User: The target is a Fis family transcriptional regulator from Betaproteobacteria.

Target sequence: MRKRGKRFTTRRDPSAFLRTLVGVKPLEQDQQTDLSIAYRMSFESLRTGHGKETDFHTIACSLNIALVLAERGYGAEWVEQVKAAQVGLVRRMERGQRTGRWGLDGEAMTAMSDALSLHDEQIALATQREIREAIAEVHRRVTIGEVFETENA

Starting minibinder: MDVFEELVEEFTEEDLKEFNKLLEEYLKLFEEYKKDLSNKELFNKIKEVIDKLFEIALKNNKYGRKGTPEGRSIVKQYFKLVRILAFLFGMPEV

A model of the two together, with the target as the first chain:
Amino acid sequence: MRKRGKRFTTRRDPSAFLRTLVGVKPLEQDQQTDLSIAYRMSFESLRTGHGKETDFHTIACSLNIALVLAERGYGAEWVEQVKAAQVGLVRRMERGQRTGRWGLDGEAMTAMSDALSLHDEQIALATQREIREAIAEVHRRVTIGEVFETENA
Amino acid sequence: MDVFEELVEEFTEEDLKEFNKLLEEYLKLFEEYKKDLSNKELFNKIKEVIDKLFEIALKNNKYGRKGTPEGRSIVKQYFKLVRILAFLFGMPEV
């Protein structure tokens, strides 16, 4: 039986060494912009009252990455603000799960806007490897959170 | 890319093809959208493609097939991480 999914990440590939070298550089400006627009599309949907559960999870993912990067020295003085944005997000997600209406209040909106502005700065300064490693850490934390914590609706 | 493999591990070959096709369509639509961020039609098309991608992932992923809220949450986070990696590194060869 062929393993599905392995074809996405080509079995590697003679460029593994080159990827390592590229990994010590920040993202290109166009990449930074594309990533920022992607999470800001979700924020705009939530801000205007047209949000969905998937928009909350997009922002949650961005805030988790922002937290890891802050813990690792990119905006370390902002760790508590990122955590405050996460608390507000979780509270609004729980309300959305209960009511079917997915939106933010003014306090949560301000906190998220501030945290996403920090995240814009983080993705401009961190190396590609550091961002990839932060993504891997968020992946690990999501798995652990599912074992030790129930959000469940 | 451990998170992508975790997301698509149990996809059939056909579902993986459709997922990759839709992910490529998403990135192409996004390139058009960033030329005019006021384009509500493109905004909505992108959201629709994202919804289709998520439904394929949810239906076929081992955590999603369990039908639990915890499984749904895992799939959503893996899916978002895959989208970020696609922006950072482009689509892989298939």

Advisor: All structures and outcomes here are computed predictions, with no binding measurements behind them.

User: Does K80Y make the design a weaker binder?

Advisor: Not weaker; it is predicted to be far stronger, and becomes the parent. On binder helix 5, K80 rests against target T58 and C61. Tyrosine keeps both contacts and also packs against and hydrogen-bonds to target S62, so a ring with a polar tip seems to suit this site. The pose shifts too, bringing binder K34, Q77 and L81 to target D30, N64 and I65, respectively.

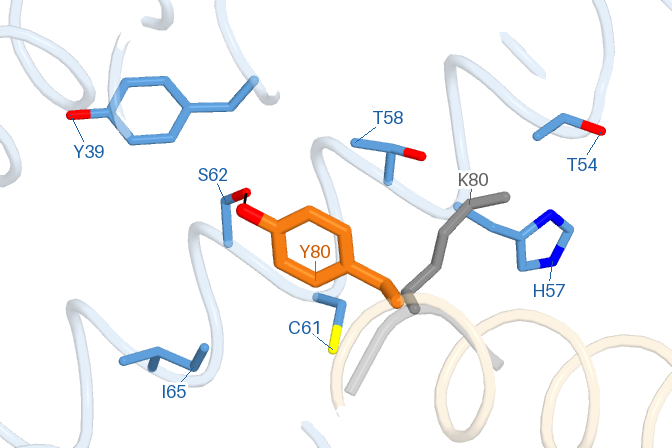
K80Y, with the old side chain gray, the new one orange, and target residues including T58, C61 and S62 blue. The close-ups each come from a single predicted structure, whose polar contacts are dashed; a bond that most other predictions lack is treated as absent in the text.

User: Will F87L let the binder engage the target more strongly?

Advisor: Yes, more strongly in the prediction, and it joins K80Y in the parent. F87 on helix 5 lies against target D34, while leucine only grazes D34 and A38. Taking a bulky nonpolar ring away from an acid may help.

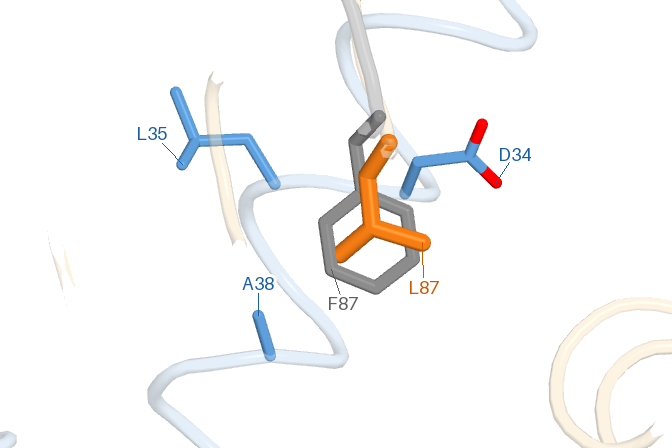
F87L beside target D34, L35 and A38.

User: Is E31A/K34E/D51L an upgrade or a downgrade?

Advisor: A large predicted downgrade, so the parent stays. Binder E31 sits near the like-charged target D34, while binder K34 and D51 form salt bridges with target D34 and K52. The variant cannot be placed reliably. Removing both bridges and adding an acid near D34 could be responsible, but no mutation is isolated.

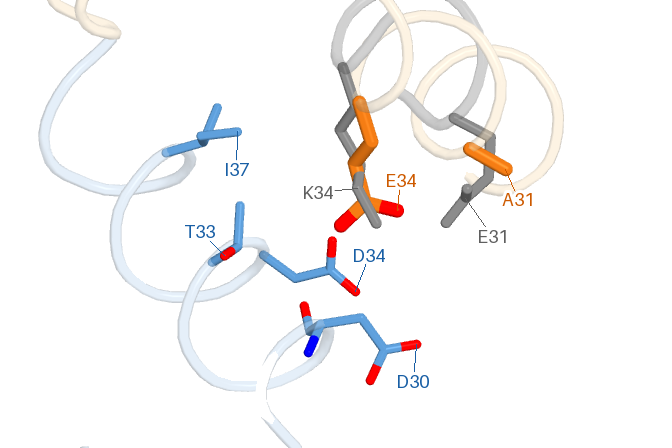
K34E and E31A laid onto the parent's pose, near target D30, D34 and I37.

User: Is binding gained or reduced with L81S?

Advisor: Neither; predicted binding is about unchanged, and L81 stays. This helix 5 leucine nestles among target C61, I65, I135, V138 and H139, whereas serine hydrogen-bonds to H139. The pose shifts, and new contacts from helix 3 to target E44 and T54 may offset the lost packing.

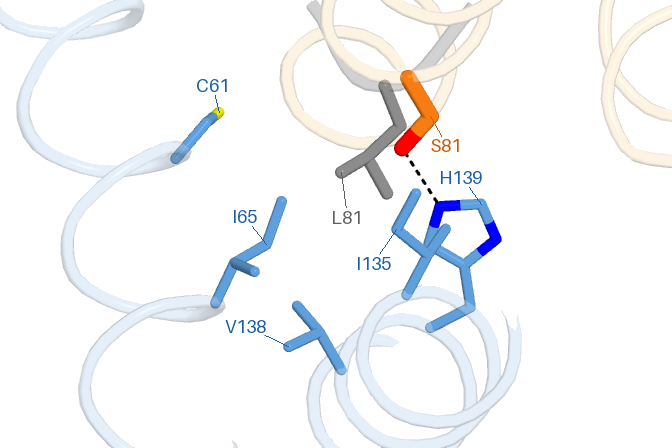
L81S among target C61, I65, I135, V138 and H139.

User: What's the effect of E6L on binding?

Advisor: Negative, as modelled, so the parent keeps E6. This helix 1 glutamate touches and hydrogen-bonds to target H139, and leucine keeps only the packing. The bond may matter here, though the L81S design loses it without penalty.

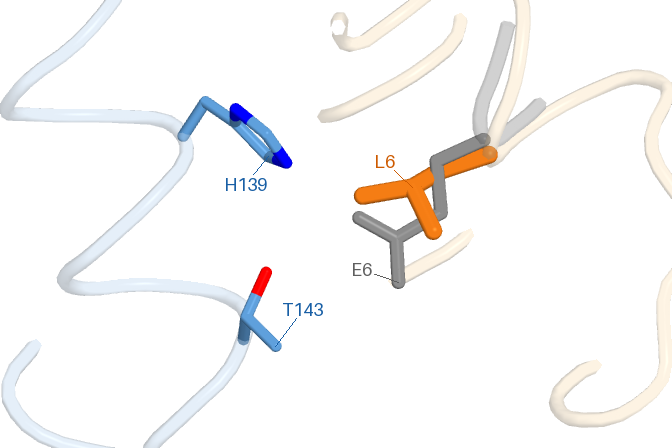
E6L near target H139 and T143.

User: Could you tell me whether V3S/F43Q/I74V weakens binding?

Advisor: Yes, it is predicted to be weaker, and is set aside. Binder position 3 trades packing on target H139 for a hydrogen bond, while binder E6 loses its own bond to that histidine. Positions 43 and 74 still touch target M41 and V142, respectively. Glutamine may suit the nonpolar M41 less well than phenylalanine, but the effects cannot be separated.

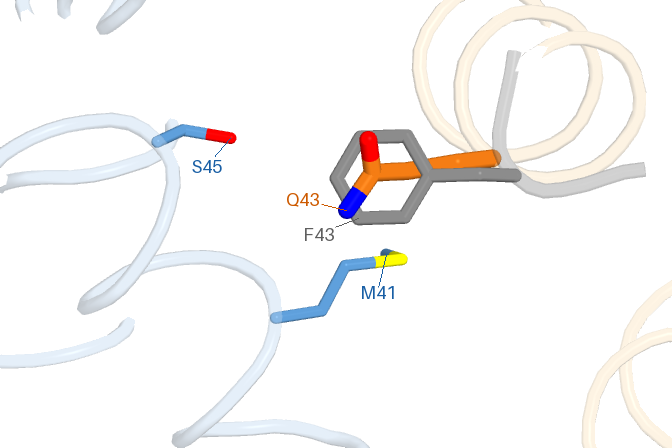
F43Q beside target M41 and S45.

User: Will E93Q make the binder hold on more strongly?

Advisor: No, about as strongly by prediction, and E93 stays. This loop residue only brushes target R2, and glutamine finds no lasting contact, suggesting a peripheral position.

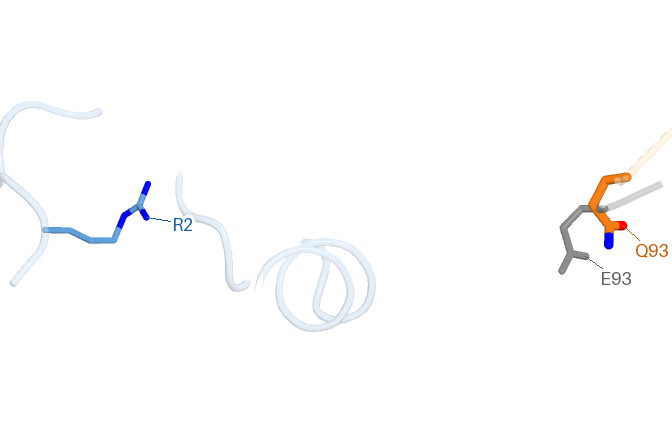
E93Q near target R2.

User: For binding, is Q77I an upgrade or a downgrade?

Advisor: A computed downgrade, so Q77 remains. From helix 5, it packs against target C61 and V142 and hydrogen-bonds to N64. Isoleucine keeps the packing and reaches target V147, which apparently does not repay the lost bond. Binder S73 also loses its hydrogen bond to target H57.

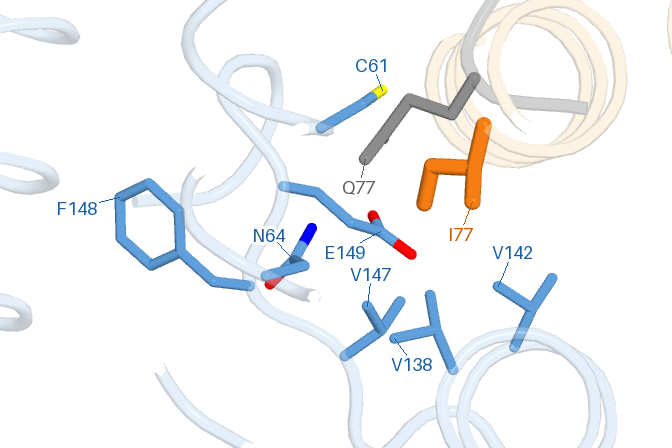
Q77I among target C61, N64, V142 and V147.

User: Does L87H bring a gain or a reduction in binding?

Advisor: Neither is predicted, and L87 stays. Where leucine skims target D34 and A38, histidine presses against D34 and hydrogen-bonds to it. Binder R83 meanwhile loses its bond to target T58, so the changes may cancel.

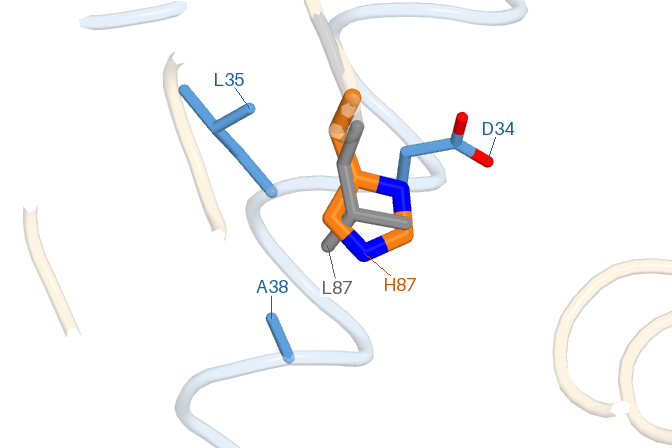
L87H beside target D34, L35 and A38.

User: What does F89Y do to binding?

Advisor: Neutral, in the prediction, so F89 is kept. On helix 5, it contacts target Q128 and R132. Tyrosine retains only R132, and its hydroxyl gains no hydrogen bond to the target.

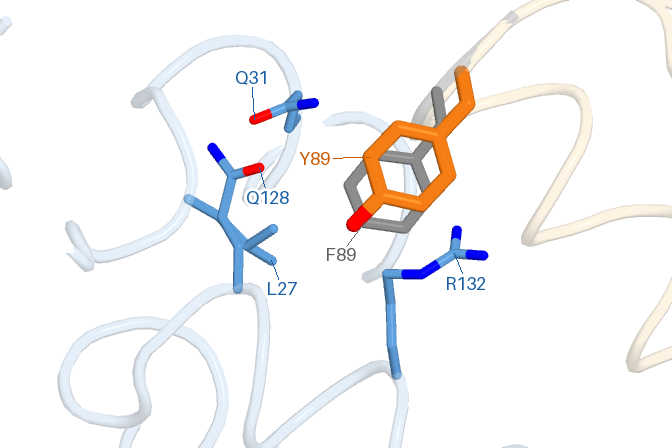
F89Y near target L27, Q31, Q128 and R132.

User: I wonder whether Q77M makes this a weaker binder.

Advisor: Yes, weaker as modelled, and the parent stands. Methionine keeps target V142 but gives up glutamine's contact with C61 and its bond to N64. Binder S73 again loses its bond to target H57. Since isoleucine also falls short, this position probably needs a polar group for N64.

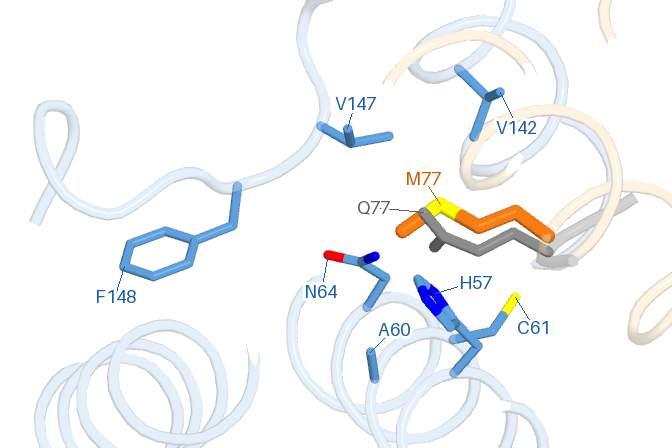
Q77M among target H57, C61, N64 and V142.

User: Will I84W let the binder engage more strongly?

Advisor: No, it is expected to engage less strongly, so I84 stays. This helix 5 isoleucine meets target L35 and I135. Tryptophan leaves I135 and spreads across target L35, A38, Y39, T58, C61 and I65. Despite that broader contact, it may crowd the site binder Y80 already occupies.

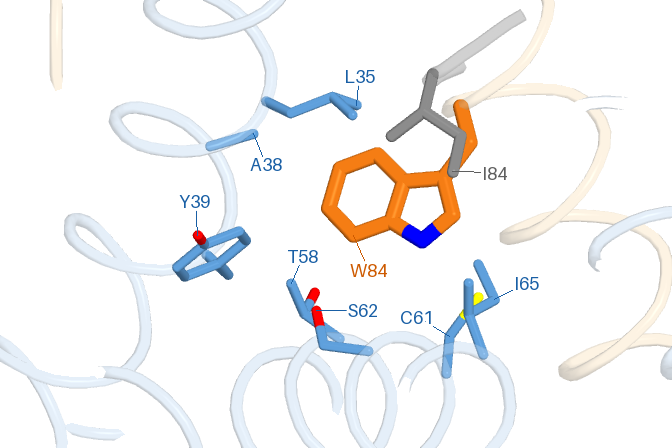
I84W among target L35, A38, Y39, T58, C61 and I65.

User: Is the E31K/S73A/L81M design an upgrade or a downgrade?

Advisor: Neither; a predicted sideways move that is not carried forward. Binder K31 removes a like-charge pairing with target D34 but finds no steady partner. Binder A73 loses serine's bond to target H57, and M81 keeps leucine's contacts except target I65. Gains and losses may balance, or each may be small.

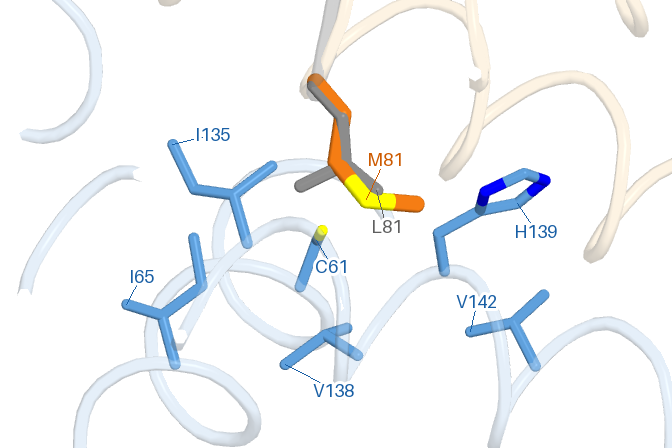
L81M among target C61, I65, I135, V138 and H139.

User: Is binding gained or reduced with F30H/F54V/I74V?

Advisor: Gained, by prediction, and this design becomes the parent. F30 on helix 2 lies against target D34, I37 and A38; histidine lets go of A38 but adds a hydrogen bond to D34. Binder V54 just reaches target T54, where phenylalanine has no stable contact, and V74 still touches target V142. A polar partner for D34 is a plausible cause, though no design tests F30H alone.

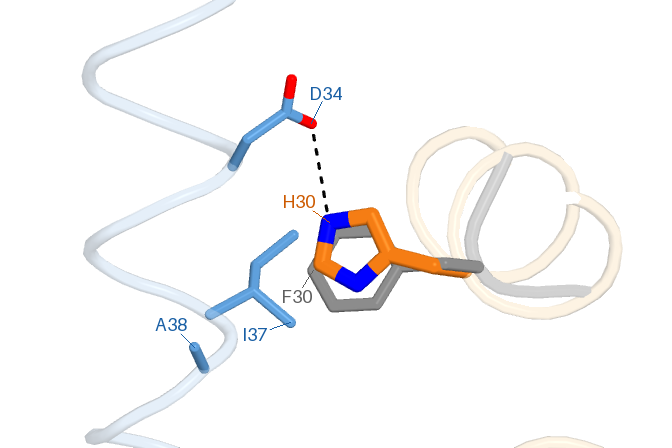
F30H beside target D34, I37 and A38.

User: What's the effect of K34W/R72K/Y80Q?

Advisor: Negative, and strongly so in the prediction; the parent stays. Binder K34 forms salt bridges with target D30 and D34, binder R72 pairs with target E53, and binder Y80 fills the site around target S62. The variant has no dependable pose. Losing the lysine's charge and the tyrosine's ring could both hurt, but the blame cannot be divided.

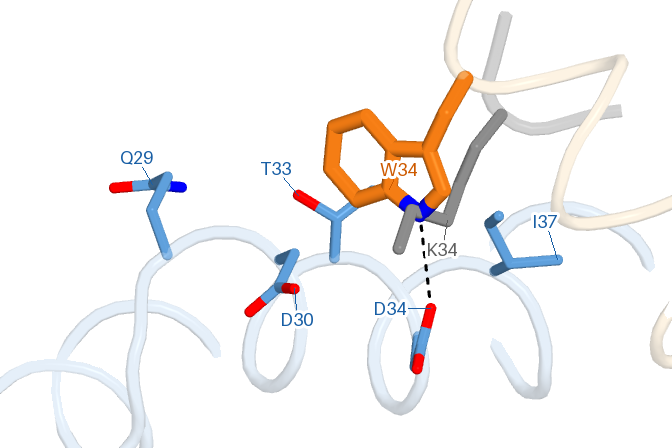
K34W near target D30, T33, D34 and I37.

User: Might L85H make the binder weaker?

Advisor: Not weaker, just about equivalent as computed, and L85 stays. Both side chains lean on target I135 from helix 5, so this contact seems to tolerate some polarity.

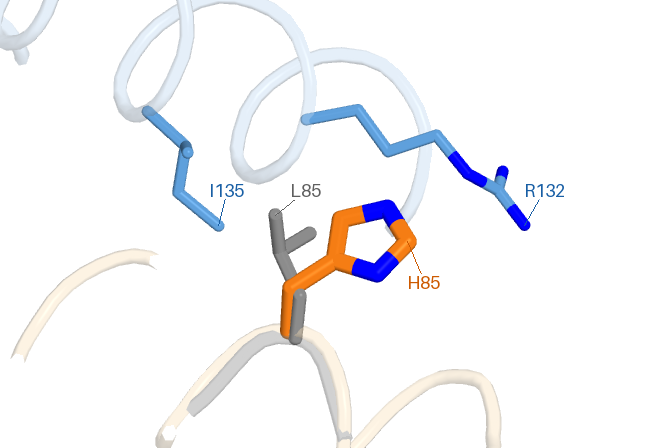
L85H beside target R132 and I135.

User: Will E31N/V74M/Y78W engage the target more strongly?

Advisor: No, about as strongly in the model, leaving the parent unchanged. Binder N31 removes an acid near target D30 and D34, and M74 adds target E146 to its V142 contact. Binder W78 preserves tyrosine's packing against target H139 and V142 and its bond to T143. Together, the extra bulk and charge relief bring no evident benefit.

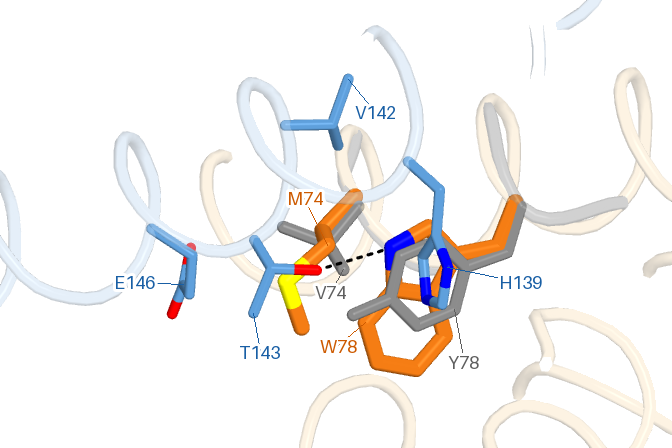
Y78W and V74M near target H139, V142, T143 and E146.

User: On this parent, is E6L an upgrade or a downgrade?

Advisor: Neither; a sideways move is predicted, and E6 stays. Leucine again touches target H139 without glutamate's hydrogen bond. The contacts do not explain why this costs the earlier parent but not this one.

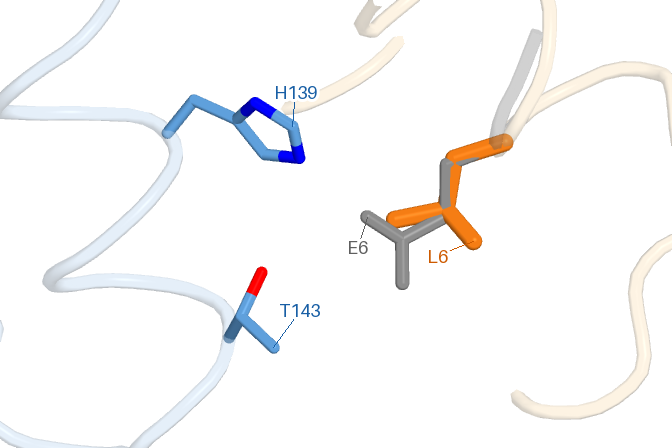
E6L beside target H139 and T143.

User: Which design is best overall?

Advisor: The one carrying F30H/F54V/I74V/Y80 and L87, that is, the triple mutation added to K80Y/F87L. It is predicted to bind far better than the start, with a confidently modelled interface.

Its sequence: MDVFEELVEEFTEEDLKEFNKLLEEYLKLHEEYKKDLSNKELFNKIKEVIDKLVEIALKNNKYGRKGTPEGRSVVKQYFYLVRILALLFGMPEV

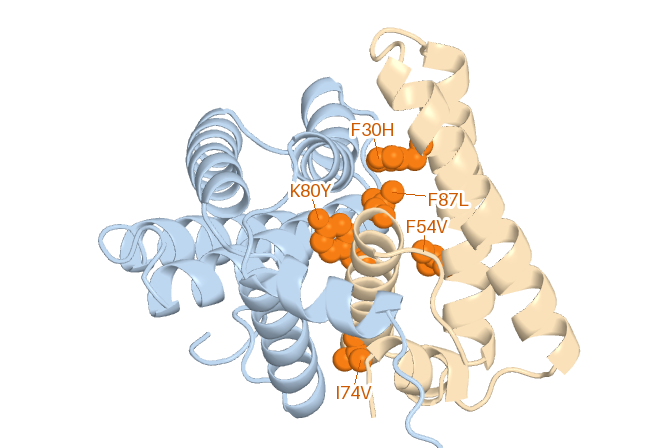
The whole final complex, with the target pale blue, the binder pale orange, and side chains that differ from the start as orange spheres.

User: What does this target want from a binder?

Advisor: The predictions favor an interface built on helix 5, combining packing with well-placed polar groups. The clearest preferences are tyrosine at binder position 80, reaching target S62, and glutamine at 77, reaching target N64. Isoleucine suits 84, and leucine or histidine suits 87. Positions 81, 85 and 89 touch the target but tolerate the substitutions tried.

Around that core, they favor complementary partners: binder H30 and K34 at the target's acidic D30 and D34 patch, binder D51 and R72 opposite target K52 and E53, and nonpolar binder F43 against target M41. These preferences are less certain because they come from combined mutations.

The predictions argue against nonpolar replacements at 77, tryptophan at 84, phenylalanine at 87, and combinations that strip away salt bridges. Touching more of the target does not by itself improve predicted binding.